# Tuning a nanobody against an ArsR family regulator

The target is an ArsR family transcriptional regulator from Eubacteriales, or possibly one domain of it.

Target sequence: MPVFQPPGTINAQTHLPNEDLTLELADFYKVFGDCSRLRILFTLLDNELYVNEIAEILGMSQSAVSHQLRILRQHKLVKVKKEGKTSIYSLGDDHVYRILTQGLEHLSH

Starting nanobody, 121 residues: QVQLVESGGGLVQAGGSLRLSCAASGFTISTYNAHWYRQAPGKEREWVAAISRRGLITHYADSVKGRFTISRDNAKNTVYLQMNSLKPEDTAVYYCNVRRIDSSGDFEAYWGQGTQVTVSS

The predicted pose of the binder on its target:
């Protein structure tokens, strides 16, 4: 009797992620499919920045940057550390860094 | 003891160049991203430039793009700001800032005491 893997795993015998994992992965990639969000993520490559610095780098309003950062944080693509009245942002983890740099590398072929 | 020390400021004619240095002692700068800020008399401190901890990514304020270059030499534990085509509007105290969020999630930041840059017309 075949044994189904729990959600979030890849069954080596079938070589496919289960449907719930596939849908979750699709939603994850959709967050990257926005130019403003990508531009913000690129400012955070190997950096920790305040909202006003991101805004100045990108020529965006601080409110527009904050809105996009909230979406990115909800999807764990960025993390925030509050220090008193200010908030500093960084990439969520090293996987986010690798996804961004691999995408750029692919497009440069 | 942990400190950042800026140097290389001074008086220069408009159109001239200066190179600022920011030397870290008591800690290793290579795991920090680095920034330059400046503050003119009576004005708020403003961000000028940033460089990533690996040195591969740089960002600049619009007011200095094409004229200033941030760089770092992690082996010398130092960050630099090359300032070319200086204008009287660049007159300010220049501050070095380094920061990171460490593996425990703790924010660390250090500031230098500043170096004066004066650009005469």
């Amino acid at each position: 009797m075949p044994v189904f893997q729990p959600p979030g795993t890849i069954n080596a015998q079938t070589h496919l992620p289960n449907e719930d994992l596939t849908l979750e992965l699709a939603d994850f990639y959709k967050v990257f499919g926005d130019c403003s969000r990508l531009r913000i993520l690129f400012t955070l490559l190997d950096n920790e920045l305040y909202v006003n610095e991101i805004a100045e780098i990108l020529g965006m309003s601080q409110s527009a940057v904050s809105h996009q950062l909230r979406i990115l944080r909800q999807h764990k693509l960025v993390k925030v550390k509050k220090e008193g009245k200010t908030s500093i942002y960084s990439l969520g983890d090293d996987h986010v860094y690798r996804i961004l740099t691999q995408g750029l590398e692919h497009l440069s072929h | 003891q942990v400190q950042l020390v800026e140097s290389g400021g001074g008086l220069v004619q408009a159109g001239g160049s200066l190179r600022l240095s920011c030397a870290a002692s008591g800690f290793t700068i290579s795991t920090y991203n680095a920034h330059w800020y400046r503050q003119a008399p009576g004005k708020e401190r403003e961000w000028v430039a940033a460089i990533s901890r690996r040195g591969l990514i740089t960002h600049y304020a619009d007011s200095v793009k094409g004229r200033f270059t941030i760089s770092r030499d992690n082996a010398k534990n130092t960050v630099y700001l090359q300032m070319n085509s200086l204008k009287p509007e660049d007159t300010a105290v220049y501050y070095c800032n380094v920061r990171r969020i460490d593996s425990s999630g703790d924010f660390e930041a250090y500031w230098g005491q500043g170096t004066q840059v004066t650009v005469s017309s």

The site on the target centres on a loop running from Leu45 to Tyr50, which includes the acidic Asp46 and Glu48. Helices add Thr43, Glu53, Glu56, Ile57 and Tyr97, while strands supply Lys81, Glu83, Ile88 and Ser90. Numbering is sequential along each chain and follows no antibody scheme.

Every structure and binding outcome here is computed, not measured. A script makes each variant by mutating the incumbent, the best design so far.

## 1. R99H

The binder's Arg99, in CDR3, forms a salt bridge with target Glu53, hydrogen-bonds to the Glu48 backbone and rests against Tyr50 and Ile88. Carrying R99H, the binder is predicted to bind far worse than the incumbent. No reliable pose emerges. Histidine is shorter and mostly neutral, so it probably cannot replace those interactions.

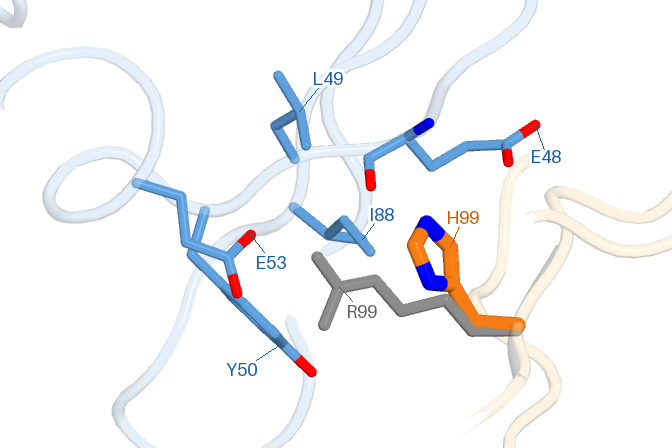
R99H overlaid on the earlier pose, with the old side chain gray, the new one orange and target residues, including Glu48, Tyr50 and Glu53, blue. Dashes in these pictures mark polar contacts in a single prediction; only those that persist from model to model count as bonds in the text.

## 2. R100L and G105D

In CDR3, Arg100 only grazes target Glu48, while the Gly105 backbone hydrogen-bonds to target Lys81. Predicted affinity drops sharply with R100L and G105D, and the binder's placement becomes uncertain. The pair makes the binder more negative near an acidic site and may reshape the loop, but neither mutation can be singled out.

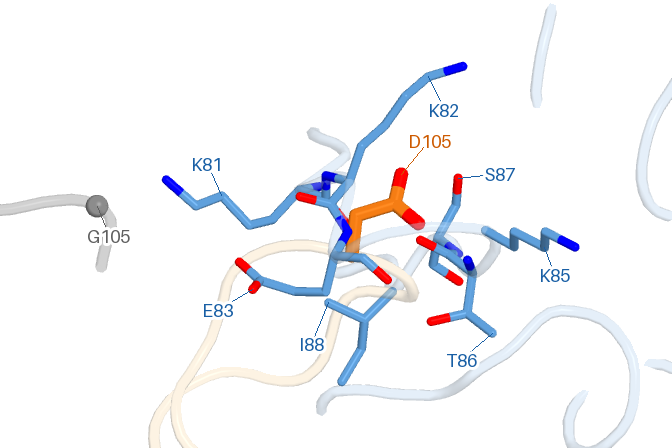
G105D overlaid on the earlier pose, near target Lys81, Glu83 and Ile88.

## 3. R99T and R100H

These mutations replace neighbouring arginines, one paired with target Glu53 and the other brushing Glu48. The variant is modelled to bind much less tightly than the incumbent and has no dependable pose. Losing Arg99 could be enough to explain this, so the effect of R100H stays unknown.

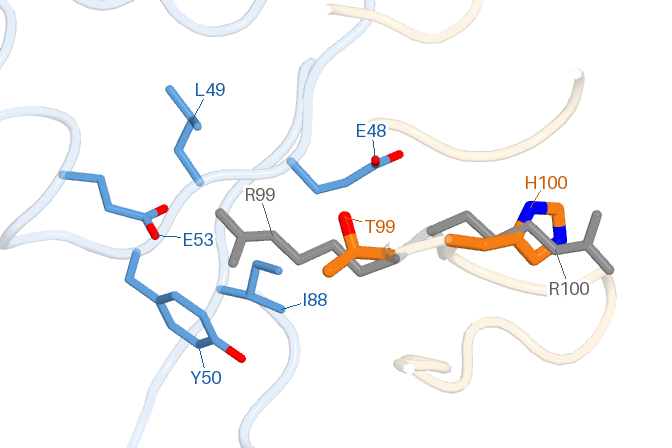
R99T and R100H overlaid on the earlier pose, near target Glu48, Tyr50 and Glu53.

## 4. N33D

Asn33, in CDR1, lies against target Asn47 and hydrogen-bonds to Glu48. With N33D, the binder is expected to bind worse than the incumbent. Its contacts are uncertain. Aspartate keeps the shape but loses the hydrogen-bond donor, and target Asp46 and Glu48 probably repel its charge.

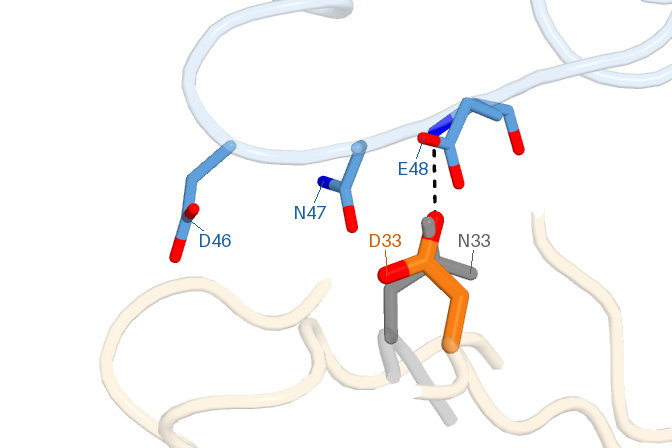
N33D beside target Asp46, Asn47 and Glu48.

## 5. R53Q and F107W

Arg53, in CDR2, forms salt bridges with target Asp46 and Glu48. Phe107, in CDR3, sits against target Lys81, Glu83 and Ile88. Together, R53Q and F107W send computed affinity steeply down and leave no convincing pose. The lost charge, the larger ring or both could be responsible.

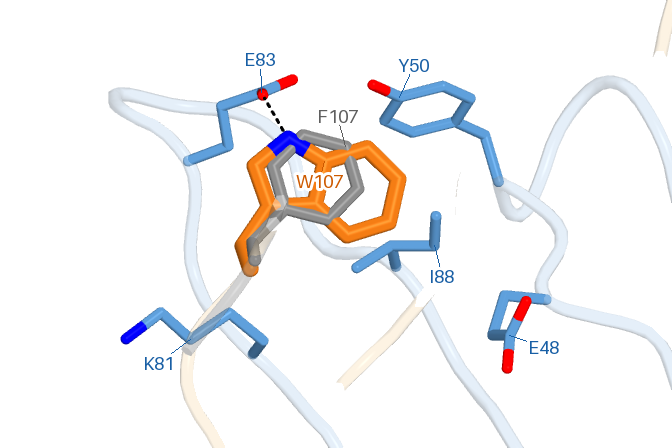
F107W near target Tyr50, Lys81, Glu83 and Ile88.

## 6. R99Y and I101G

This variant changes Arg99, the partner of target Glu53, along with binder Ile101, which leans on target Glu48. It is predicted to bind far less tightly than the incumbent and cannot be placed with confidence. Tyrosine cannot form the salt bridge, and glycine offers no side chain for packing, so both may contribute.

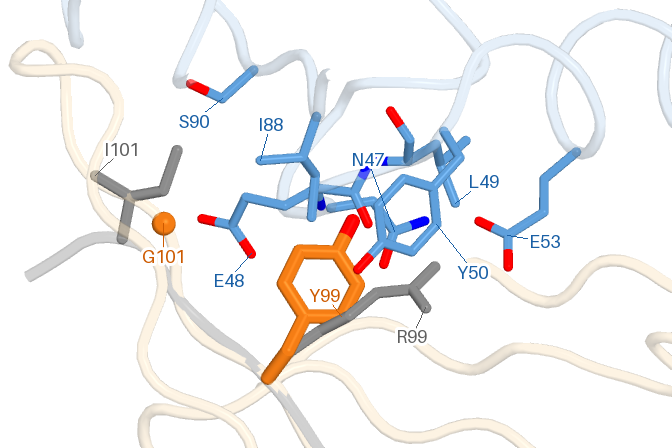
R99Y and I101G overlaid on the earlier pose, near target Glu48, Tyr50 and Glu53.

## 7. R99K

Lysine now replaces the arginine that reaches target Glu48, Tyr50, Glu53 and Ile88. Carrying R99K, the binder is modelled to bind far worse, with no reliable pose. Positive charge alone seems insufficient. Arginine's flat guanidinium group can donate hydrogen bonds in several directions while packing against neighbours, which may be why none of the replacements matches it.

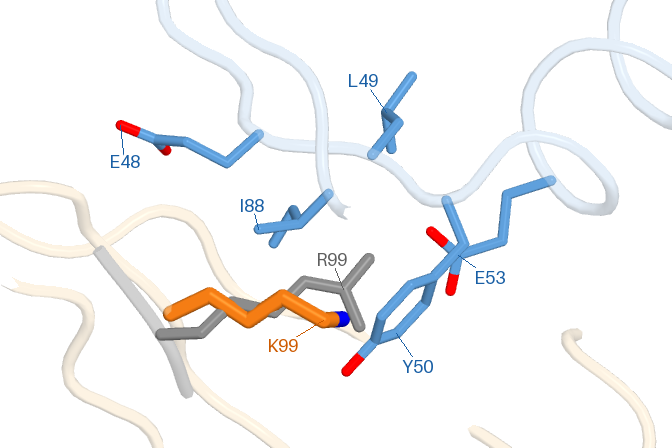
R99K among target Glu48, Tyr50, Glu53 and Ile88.

## 8. N33I

Isoleucine replaces the binder amide that contacts target Asn47 and Glu48. Predicted affinity falls a long way, and the pose is unresolved. Like aspartate, isoleucine lacks a side-chain donor for Glu48, and its branched hydrocarbon probably fits this polar spot poorly.

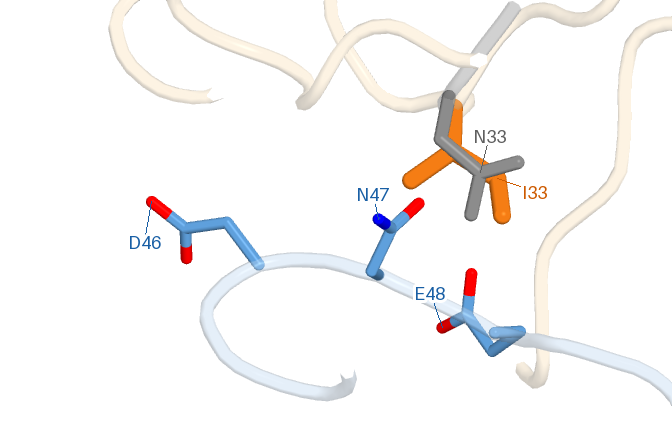
N33I beside target Asp46, Asn47 and Glu48.

## 9. I57L and F107S

The binder's Ile57, in CDR2, touches target Leu45, while its Phe107 covers target Lys81, Glu83 and Ile88. The double variant is expected to bind much less tightly than the incumbent and yields no trustworthy pose. Losing the ring is a plausible cause, although I57L may also matter.

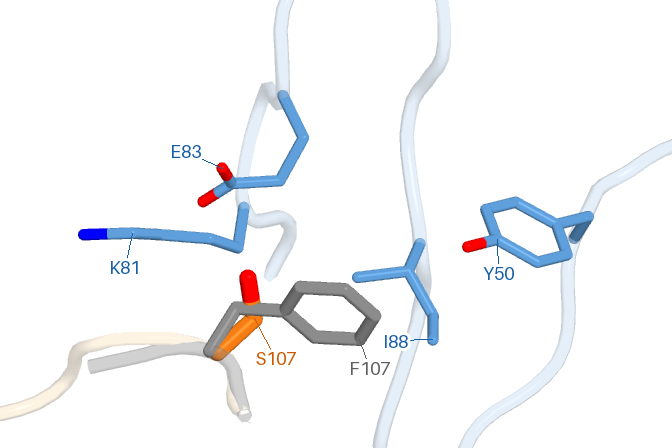
F107S overlaid on the earlier pose, near target Lys81, Glu83 and Ile88.

## 10. F107D

Here the ring facing target Lys81, Glu83 and Ile88 is replaced on its own. With F107D, the binder is predicted to bind far worse, and its position is uncertain. Aspartate could in principle pair with Lys81, but lost packing and repulsion from Glu83 probably outweigh that.

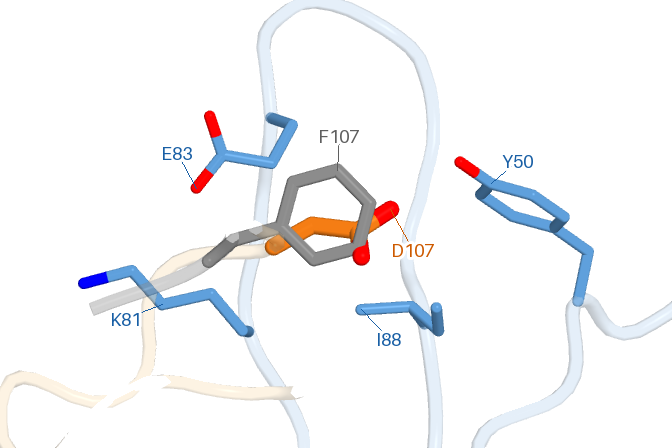
F107D overlaid on the earlier pose, near target Lys81, Glu83 and Ile88.

## 11. D106E

Asp106, in CDR3, makes only glancing contact with target Lys81. Computed affinity is about level after D106E, so the starting design remains the incumbent. The glutamate finds no steady partner, while binder His59 gains a contact with target Thr43. A conservative swap at the rim of the interface apparently matters little.

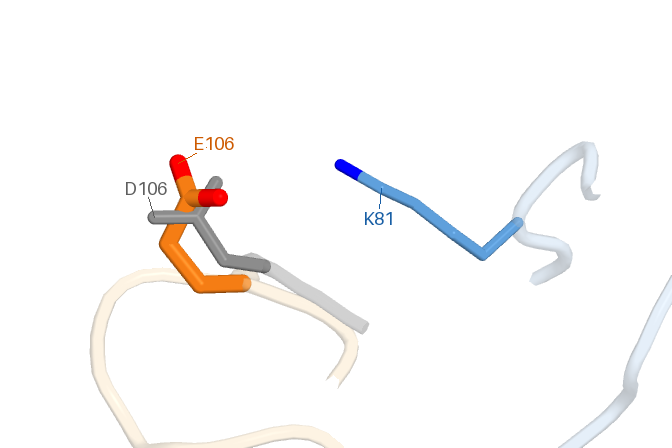
D106E beside target Lys81.

## 12. L56G

Leu56, in CDR2, has no consistent contact with the target. The L56G variant is predicted to bind much more tightly and becomes the incumbent.

Gly56 makes no steady contact either, but other binder residues adjust around target Asp46. Asn33 gains a hydrogen bond to its backbone, Arg53 stops packing against it, and Arg54 loses a backbone hydrogen bond to it. These shifts do not readily explain so large a gain. Glycine may let CDR2 adopt a backbone shape that is strained with leucine.

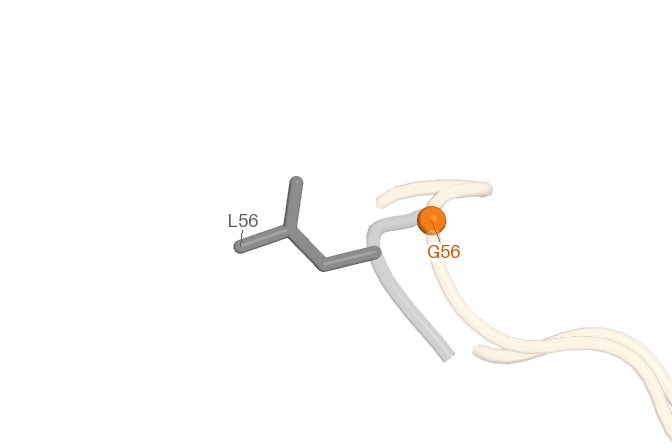
L56G, with no target residue close enough to draw.

## 13. R53N and R100K

In the L56G incumbent, Arg53 still pairs with target Asp46 and Glu48, and Arg100 skims Glu48. Carrying R53N and R100K, the binder is modelled to bind worse. It takes a different pose, in which Asn53 hydrogen-bonds to the target's Glu48 backbone and Lys100 has no lasting contact. The lost salt bridges are a likely cost, though the two mutations are not tested separately.

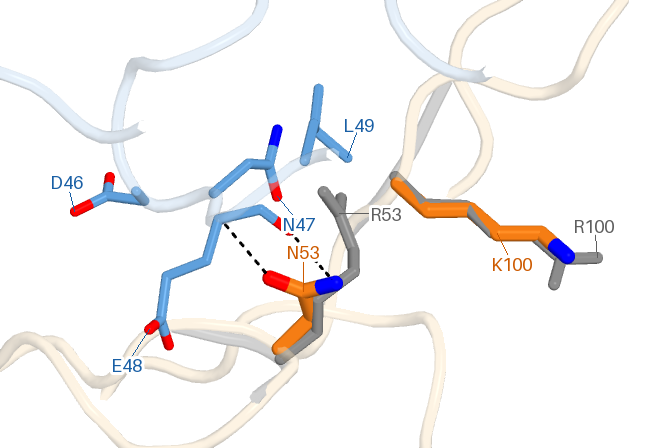
R53N and R100K near target Asp46 and Glu48, with the old binder overlaid on the new pose.

## 14. H59R

His59, in CDR2, rests against the target's Ile57. Predicted affinity drops sharply with H59R. Yet the arginine keeps that contact and adds a hydrogen bond to the backbone of target Phe42, so the contacts do not explain the loss. Partly burying a charge might cost more than the new bond returns.

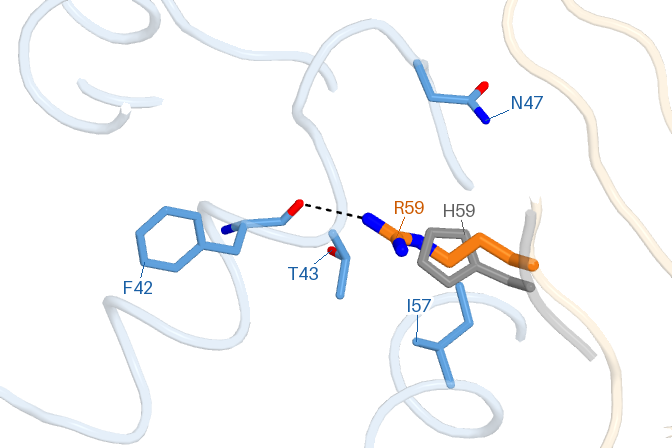
H59R near target Phe42, Thr43 and Ile57.

## 15. F107N

The incumbent's Phe107 lies against target Glu83 and Ile88. The F107N variant is expected to bind far less tightly and has no dependable pose. Since neutral asparagine fares badly just as aspartate does, the missing hydrophobic ring is the likelier shared cause.

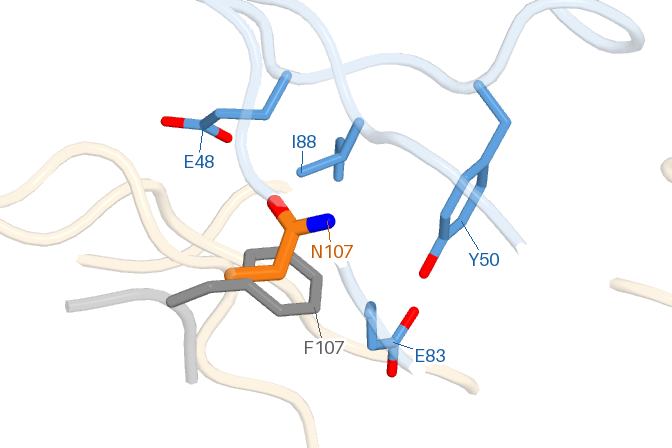
F107N overlaid on the earlier pose, near target Tyr50, Glu83 and Ile88.

## 16. S52T and G55N

In CDR2, Ser52 touches target Asp46, and Gly55 has no steady partner. With S52T and G55N added to L56G, the binder is predicted to bind better and becomes the incumbent.

Thr52 hydrogen-bonds to target Asp46 and packs against both Asp46 and Asn47. Binder Asn55 and Arg54 each gain a backbone hydrogen bond to Asp46, and Arg54 also packs against it. A closer fit around this aspartate probably explains the gain, but the credit cannot be divided between the mutations.

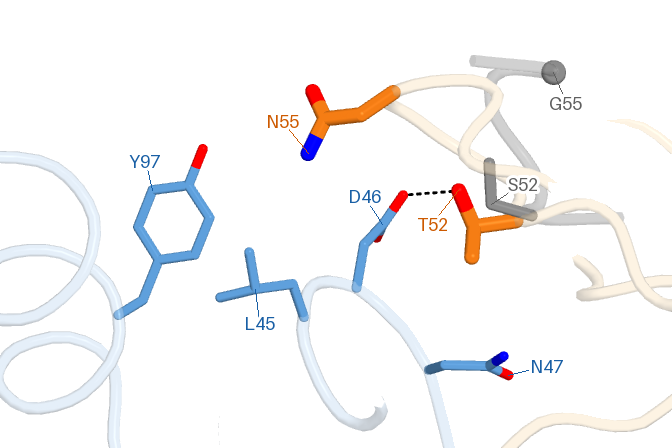
S52T and G55N near target Leu45, Asp46, Asn47 and Tyr97.

## What this target wants from a binder

The best design carries S52T, G55N and L56G. It is predicted to bind far better than the start, with moderate confidence in the modelled interface.

Final sequence: QVQLVESGGGLVQAGGSLRLSCAASGFTISTYNAHWYRQAPGKEREWVAAITRRNGITHYADSVKGRFTISRDNAKNTVYLQMNSLKPEDTAVYYCNVRRIDSSGDFEAYWGQGTQVTVSS

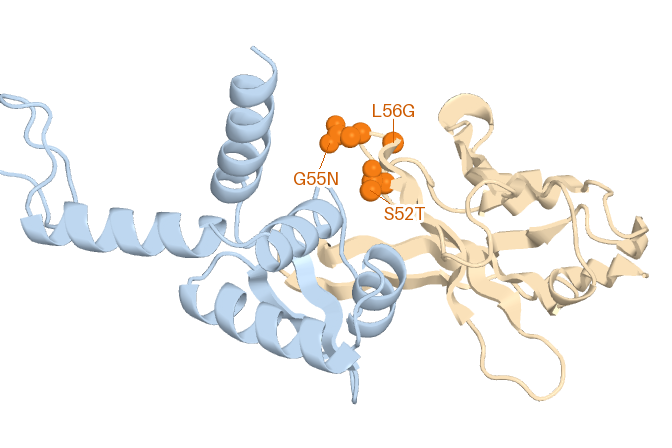
The final complex, with the target pale blue, the binder pale orange and side chains that differ from the start as orange spheres.

The predictions favor hydrogen-bond donors and positive charge facing the target's Asp46, Glu48 and Glu53. On the binder, that means arginine specifically at 99 and asparagine at 33. Arg53 and Arg54 supply further salt bridges, though neither is mutated alone. CDR2 does best with glycine at 56 and with Thr52 and Asn55 together around target Asp46.

They also favor phenylalanine at binder position 107, lying across target Lys81, Glu83 and Ile88, and histidine over arginine at 59. Binder Ile101 packs against target Glu48. The untested framework residues Tyr37, Trp47, Ala61 and Asp62 meet the target helix bearing Glu53, Glu56 and Ile57.

The predictions argue against replacing binder Arg99, even with lysine, against aspartate or isoleucine at 33, and against small polar or acidic side chains at 107. Even at this acidic site, they favor positive charge only where its shape and position fit.